# Designing a nanobody against a TfoX N-terminal domain protein

The target is a TfoX N-terminal domain-containing protein from Candidatus Rokubacteria bacterium.

Target sequence: MPAGAGVKWPPAPAALVRRFALATGRLRGVEARKMFGYPAVFVNGNMIAGLVRDRMAIRLAAGDRERFLVLPGATPFIAMKGRVMKQWAVVPPAMLKSPAQLGRWLTRALAHGRSLAPKPVRRSRAK

Starting nanobody, numbered sequentially along the chain: QVQLVESGGGLVQPGRSLRLSCAASGYISDIGITAWYRQAPGKQRELVASIYDDGITGYADSVKGRFTISRDNGKNTVYLQMNSLKPEDTAVYYCNVWPEDYWGQGTQVTVSS

In silico complex, binder last:
């Protein structure tokens, strides 16, 4: 276990990882990667969903994001210093228990990801 | 388009200090997590330090107590303060940002007598 001045790199809860894998596993044409040790999925080099510690973040087109954020428990993804991350929202806990609802939003995230300019494929040996 | 620029590397003697900087040349307000990686010749890139969206930090065991990651309030620049440098810290250092999977050119750190 690492020990130091800051917080250790905590793994995401196992249940969250399992739910993420099941939901994103139904998507066609995505690439599973890890970012800083957390599961994430990409399309054409653009991340569309990923885990950060104990949260799931989803990337949506502006109109979809507006509708997503009115759902109970949905919140913007807040970067350091209180900055709202554009295109991103945090999946509410209740939706994590609703595979059908989560799946529908992930399908919208995939469509948005496919509309973005492709990025170069990242080559990584870290697993 | 976001490009990351690492700077502050150099050749130093063991026991000395360096401070690395990671700055974006484009729009940076969508960065949730910034991390420093390093890659020594012939080795895989390894995570060294991270600073999370809420300011919590993390470090690899090999650098704990010697390295400190921080962020400048006014400039959207992330720093890696590297103290008590050792020859095994010799590597190219890169910053990377969640959720954008961009890599800069890196900055060389060489620790040698």
């Amino acid at each position: 276990m690492p020990a130091g001045a800051g917080v250790k790199w905590p793994p995401a809860p196992a249940a969250l990882v399992r739910r993420f894998a099941l939901a994103t596993g139904r998507l066609r044409g995505v690439e599973a990667r890890k970012m800083f040790g957390y599961p994430a999925v990409f399309v054409n080099g653009n991340m569309i969903a990923g885990l950060v510690r104990d949260r799931m973040a989803i990337r949506l087109a502006a109109g979809d994001r507006e509708r997503f954020l009115v759902l109970p428990g949905a919140t913007p993804f807040i970067a350091m210093k209180g900055r709202v991350m554009k295109q991103w929202a945090v999946v509410p806990p209740a939706m994590l228990k609703s595979p059908a609802q989560l799946g529908r939003w992930l399908t919208r995230a995939l469509a948005h990801g496919r509309s973005l300019a492709p990025k170069p494929v990242r080559r990584s040996r870290a697993k | 388009q976001v490009q990351l620029v690492e700077s502050g590397g150099g050749l130093v003697q063991p026991g000395r200090s360096l401070r690395l900087s990671c700055a974006a040349s484009g729009y940076i307000s969508d960065i949730g997590i910034t991390a420093w990686y390093r890659q020594a010749p012939g080795k895989q890139r390894e995570l060294v330090a991270s600073i999370y969206d809420d300011g919590i930090t993390g470090y690899a065991d090999s650098v704990k107590g010697r390295f400190t990651i921080s962020r400048d309030n006014g400039k959207n620049t992330v720093y890696l303060q590297m103290n008590s440098l050792k020859p095994e810290d010799t590597a190219v250092y890169y910053c990377n940002v969640w959720p954008e999977d961009y890599w800069g050119q890196g900055t060389q750190v060489t620790v040698s007598s």

All structures and binding effects here are model predictions, so experiments could show something different.

## Design 1: Asp53→Trp

With Asp53→Trp in CDR2, the nanobody outperforms the starting design in silico. Aspartate forms a salt bridge with target Arg55 and rests against Phe77 and Ala79. Tryptophan gives up the bridge but lies against all these residues, plus target Val52 and Arg53. Its broad ring probably suits this mix of nonpolar side chains and long arginine stems. This design becomes the template for further mutations.

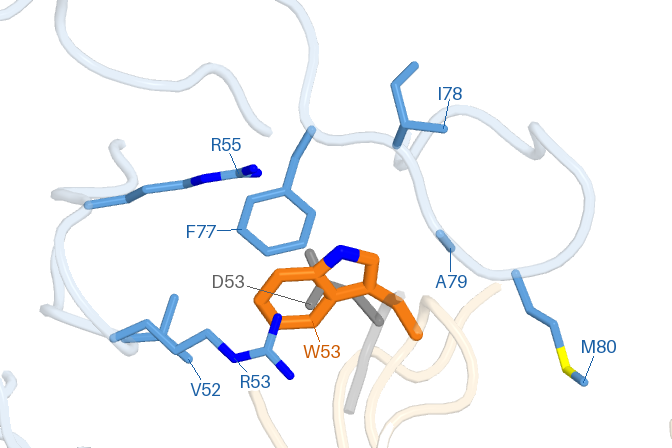
Asp53→Trp near target Val52, Arg53, Arg55, Phe77 and Ala79, with the old side chain gray, the new one orange and target residues blue. In every panel, a dashed line is a polar contact in that particular model; the text counts only contacts that most of the models share.

## Design 2: Tyr102→Gly

Tyr102→Gly in CDR3 brings a large predicted loss. Tyrosine only grazes target Lys119, while glycine makes no lasting contact and the nanobody shifts position. So faint a contact hardly explains the result; a flexible glycine may unsettle the loop. The template stays.

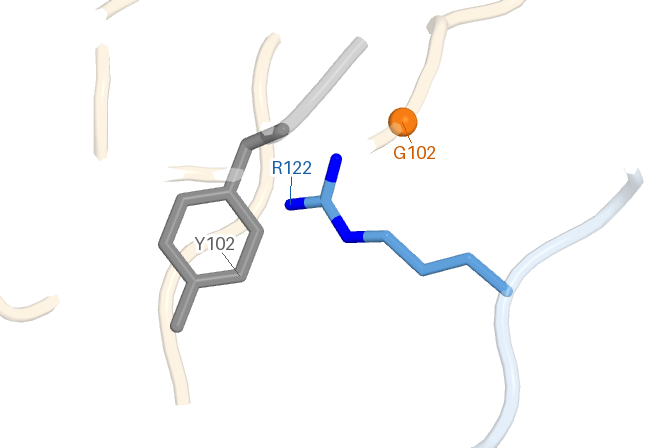
Tyr102→Gly near target Arg122, with the old binder overlaid on the new pose.

## Design 3: Asp54→Gly

After Asp54→Gly in CDR2, predicted binding is sharply reduced. The aspartate pairs with target Arg53, and the mutant cannot be placed reliably on the target. That suggests the salt bridge helps anchor the loop, and Asp54 is kept.

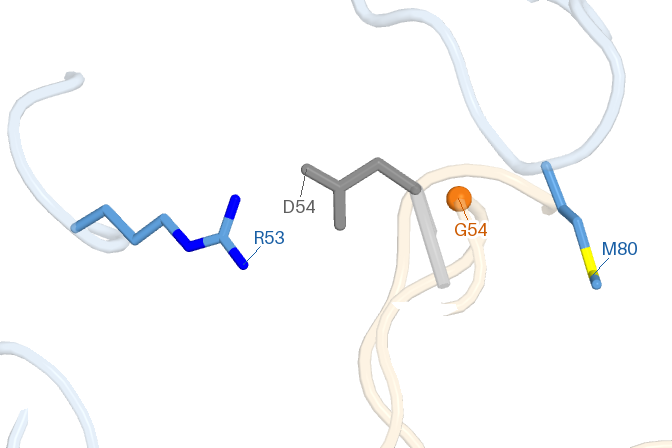
Asp54→Gly near target Arg53 and Met80, overlaid on the earlier design's pose.

## Design 4: Ala35→Val

Ala35→Val in CDR1 underperforms the template by a wide margin in silico. Both side chains touch target Phe36, so the contacts offer little explanation. The branched valine may crowd a space that fits only a methyl group. Alanine stays.

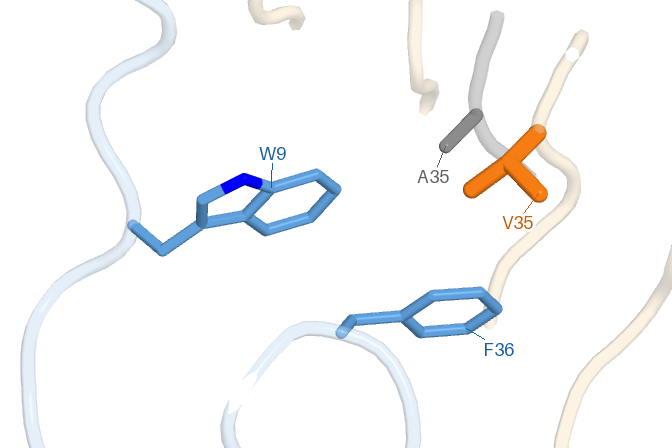
Ala35→Val beside target Trp9 and Phe36.

## Design 5: Tyr52→Phe and Glu100→Asp

Combining Tyr52→Phe in CDR2 with Glu100→Asp in CDR3 gives a predicted loss. Phenylalanine still meets target Tyr38 and Arg53, but lacks the hydroxyl that hydrogen-bonds to Tyr38. The shorter aspartate keeps glutamate's salt bridge to target Arg59 and backbone hydrogen bond to Lys119, but loses the salt bridge to Lys119. Either mutation could be responsible, and neither is kept.

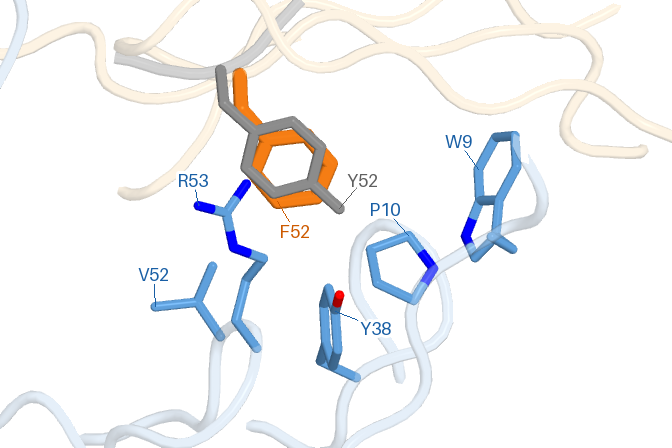
Tyr52→Phe among target Trp9, Pro10, Tyr38, Val52 and Arg53.

## Design 6: Tyr52→Arg

Tyr52→Arg produces a large predicted loss. Tyrosine hydrogen-bonds to target Tyr38 and nestles against Val52 and Arg53, whereas the arginine mutant has no dependable modelled placement. A flexible, positive side chain is plausibly a poor substitute for a ring next to the target's own arginine. The template is unchanged.

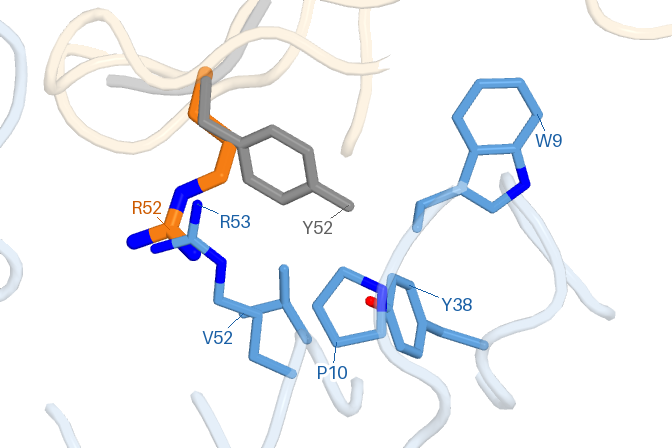
Tyr52→Arg near target Tyr38, Val52 and Arg53, overlaid on the earlier design's pose.

## Design 7: Asp30→Lys and Pro99→Ile

Predicted binding is improved by Asp30→Lys in CDR1 together with Pro99→Ile in CDR3. Residue 30 leaves target Met85 and only brushes Ala79 and Arg83. Isoleucine occupies proline's site against target Met47, Met85 and Trp88, a nonpolar patch it may fill better. The nanobody also shifts: its Asn73 and Asn76 gain hydrogen bonds to target Arg83, while its Tyr52 loses the one to Tyr38. The credit cannot be divided here, and both mutations enter the template.

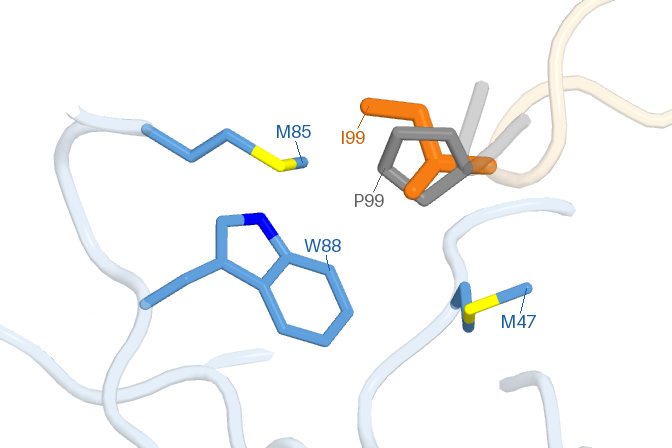
Pro99→Ile against target Met47, Met85 and Trp88.

## Design 8: Ser50→Gly

The CDR2 mutation Ser50→Gly greatly reduces predicted binding. Serine makes only glancing contact with target Trp9, yet the mutant finds no reliable pose. The contact alone does not account for this; glycine may loosen the strand leading into the loop. Ser50 remains.

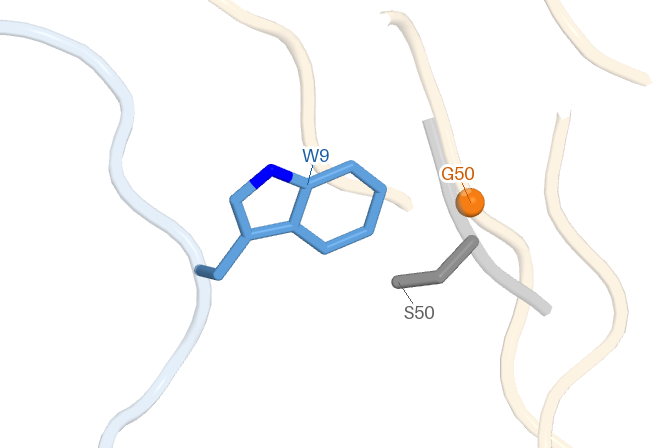
Ser50→Gly beside target Trp9.

## Design 9: Ile99→Pro and Tyr102→Trp

With Ile99→Pro and Tyr102→Trp, predicted binding is essentially unchanged. Proline touches the same target residues as isoleucine, and tryptophan rests on target Lys119, which tyrosine no longer steadily reaches. Meanwhile, hydrogen bonds from binder Ser29, Asn73 and Asn76 to target Arg83 disappear. Gains and losses may cancel, and the template stays.

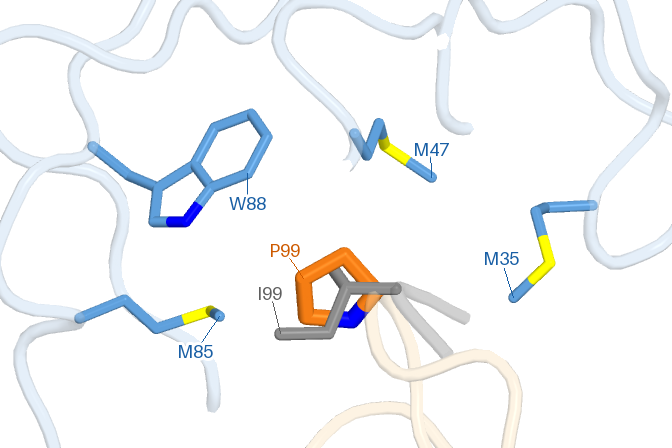
Ile99→Pro near target Met35, Met47, Met85 and Trp88.

## Design 10: Ser29→Asp and Lys30→Asn

The CDR1 pair Ser29→Asp and Lys30→Asn yields a predicted gain. Serine's backbone hydrogen-bonds to target Arg83; aspartate instead lies along Val84 and Met85 and hydrogen-bonds to the Lys86 backbone. Asparagine replaces lysine's faint contacts with packing on target Met85, and binder Tyr27, Ile28 and Ile31 now engage Arg83. A more negative loop probably suits this positively charged stretch, though neither mutation is tested alone. Both join the template.

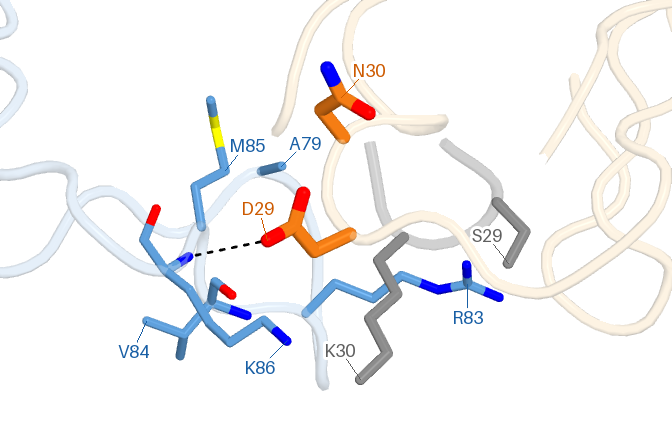
Ser29→Asp and Lys30→Asn along target Arg83 to Lys86, with the old binder overlaid on the new pose.

## Design 11: Ile99→Pro

On its own, Ile99→Pro underperforms the template in silico. Proline still meets target Met47, Met85 and Trp88, but the pose moves. Binder Tyr27 and Ile28 let go of target Arg83, although Asp29 gains a salt bridge to it. Isoleucine's greater bulk or freer backbone may seat the nanobody better, which suggests it contributed in design 7. Ile99 is retained.

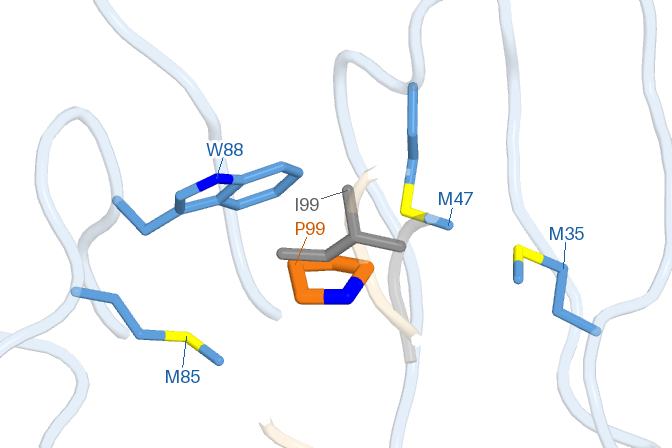
Ile99→Pro beside target Met35, Met47, Met85 and Trp88.

## Design 12: Ile99→Pro and Tyr102→Trp

Applied to the current template, Ile99→Pro with Tyr102→Trp gives no clear predicted gain or loss. CDR1 rearranges as in design 11, but tryptophan adds packing against target Lys119. Since only residue 102 separates these two designs, the larger ring appears to offset the cost of proline. Neither mutation is carried forward.

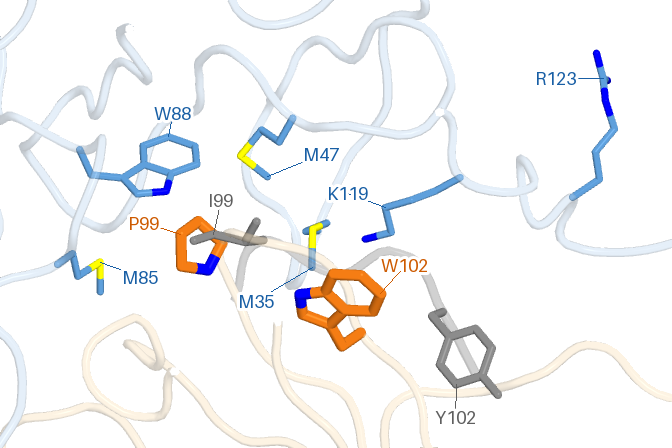
Ile99→Pro and Tyr102→Trp near target Met47, Met85, Trp88 and Lys119.

## Design 13: Ser50→Gly and Tyr102→Trp

Pairing Ser50→Gly with Tyr102→Trp leads to a large predicted loss. In the template, serine sits against target Trp9 and tyrosine has no stable partner; the mutant's placement is too uncertain to read contacts from. Glycine is the likelier cause, since it does the same alone in design 8. The template stays.

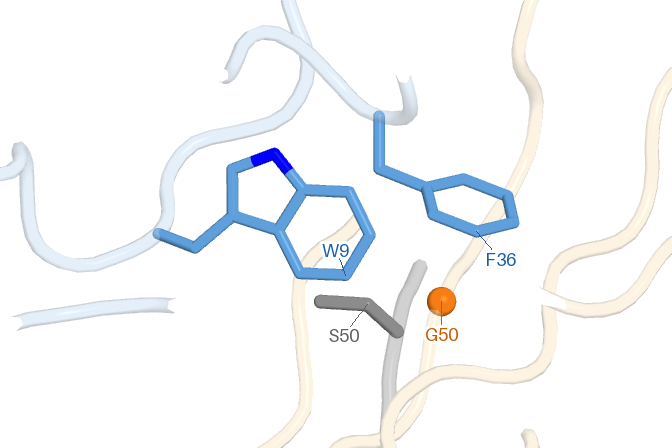
Ser50→Gly near target Trp9 and Phe36.

## Design 14: Ser50→Gly and Tyr52→Met

Predicted binding is strongly reduced with Ser50→Gly and Tyr52→Met. Glycine weakens the contact with target Trp9. Methionine keeps tyrosine's contacts with target Tyr38, Val52 and Arg53, but trades Pro10 for Trp9. Glycine could explain the loss by itself, so this says little about methionine. Both are dropped.

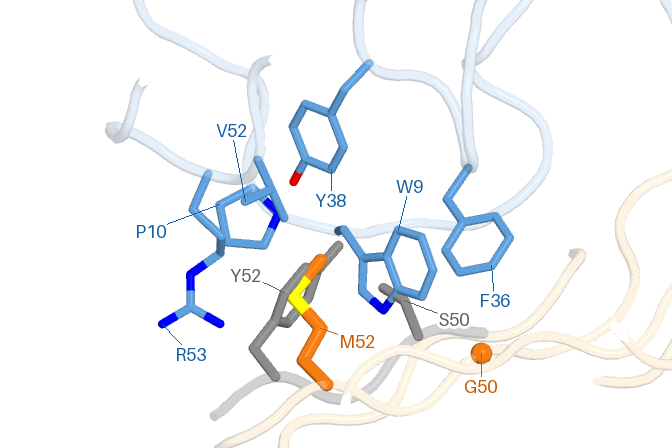
Ser50→Gly and Tyr52→Met among target Trp9, Pro10, Tyr38, Val52 and Arg53.

## Design 15: Tyr52→Met and Tyr102→Trp

The design carrying Tyr52→Met and Tyr102→Trp heavily underperforms in silico. It has no trustworthy pose, so new contacts cannot be assigned. Trp102 is tolerated in designs 9 and 12, which points to the loss of the Tyr52 ring from its site between target Pro10, Tyr38, Val52 and Arg53. The template is kept.

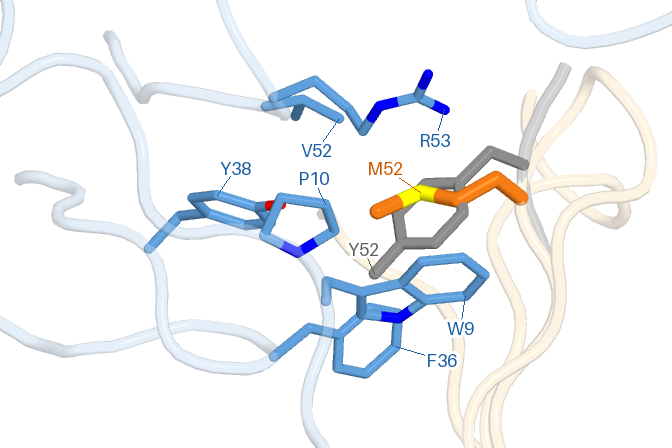
Tyr52→Met near target Pro10, Tyr38, Val52 and Arg53.

## Design 16: Tyr52→Met and Ile99→Pro

A large predicted loss follows Tyr52→Met with Ile99→Pro. The pose shifts, and proline retains isoleucine's partners, but methionine touches only target Trp9 and Arg53, leaving Pro10, Tyr38 and Val52. Proline alone costs less in design 11, so methionine seems to add a penalty, perhaps because a flexible chain cannot replace a flat ring. Neither mutation is adopted.

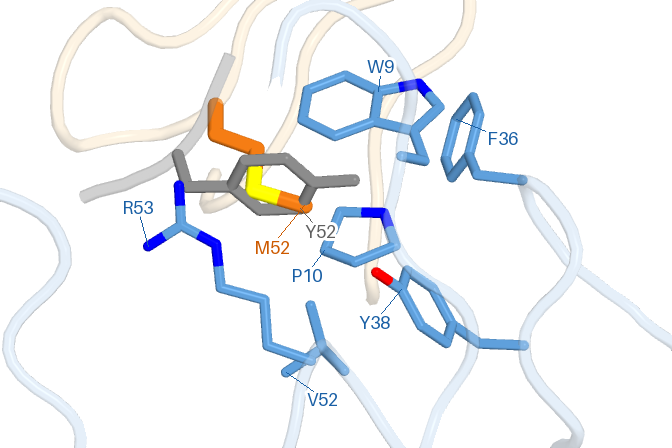
Tyr52→Met among target Trp9, Pro10, Tyr38, Val52 and Arg53.

## Design 17: Asp54→Ile and Tyr59→Leu

Asp54→Ile and Tyr59→Leu, both in CDR2, reduce predicted binding severely. Isoleucine cannot form aspartate's salt bridge to target Arg53, while the replaced tyrosine only skims target Lys8 and Trp9. No reliable pose emerges. The result echoes design 3 and fits a need for the negative charge, although leucine may contribute. The template stands.

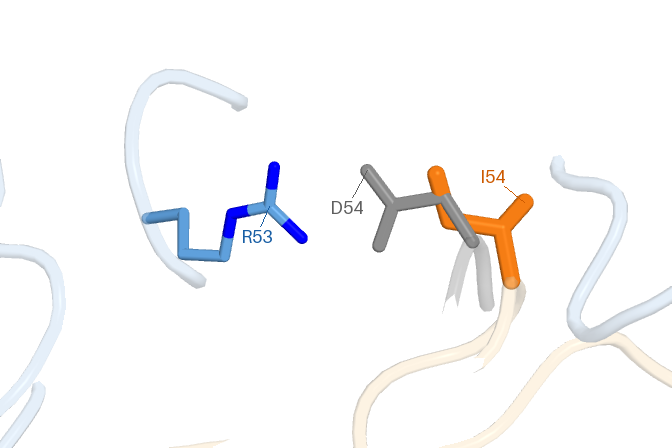
Asp54→Ile near target Arg53, overlaid on the earlier design's pose.

## The best design and what the predictions favor

Design 10 is the best overall. It carries Ser29→Asp, Asp30→Asn, Asp53→Trp and Pro99→Ile, has a confidently modelled interface, and far outperforms the starting nanobody in silico.

Its sequence is: QVQLVESGGGLVQPGRSLRLSCAASGYIDNIGITAWYRQAPGKQRELVASIYWDGITGYADSVKGRFTISRDNGKNTVYLQMNSLKPEDTAVYYCNVWIEDYWGQGTQVTVSS

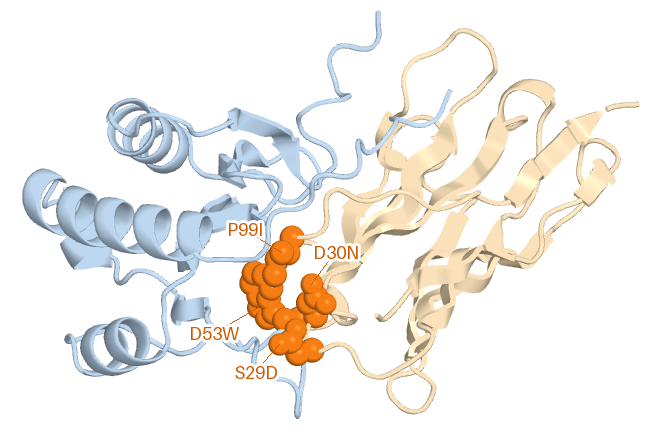
The final complex, with the target pale blue, the binder pale orange and side chains that differ from the start as orange spheres.

In CDR2, the predictions favor tyrosine at 52 beside target Tyr38, tryptophan at 53 across target Val52, Arg55 and Phe77, and aspartate at 54 to pair with target Arg53. Binder Ser50 and a small Ala35 suit the surface around target Trp9 and Phe36. In CDR1, the short, polar Asp29 and Asn30 are favored together along target Arg83 to Lys86.

In CDR3, Trp98 spreads over a nonpolar surface that includes target Met35, Phe36, Met47 and Phe77, and Asp101 pairs with target Arg33, though neither is tested by mutation. The predictions favor isoleucine at 99 against target Met47, Met85 and Trp88, and an aromatic residue at 102. They lean toward keeping Glu100, which pairs with target Lys119.

The predictions argue against glycine at binder positions 50, 54 or 102, valine at 35, proline at 99 without a compensating change, replacing the ring at 52 with a flexible chain, and removing the charge at 54.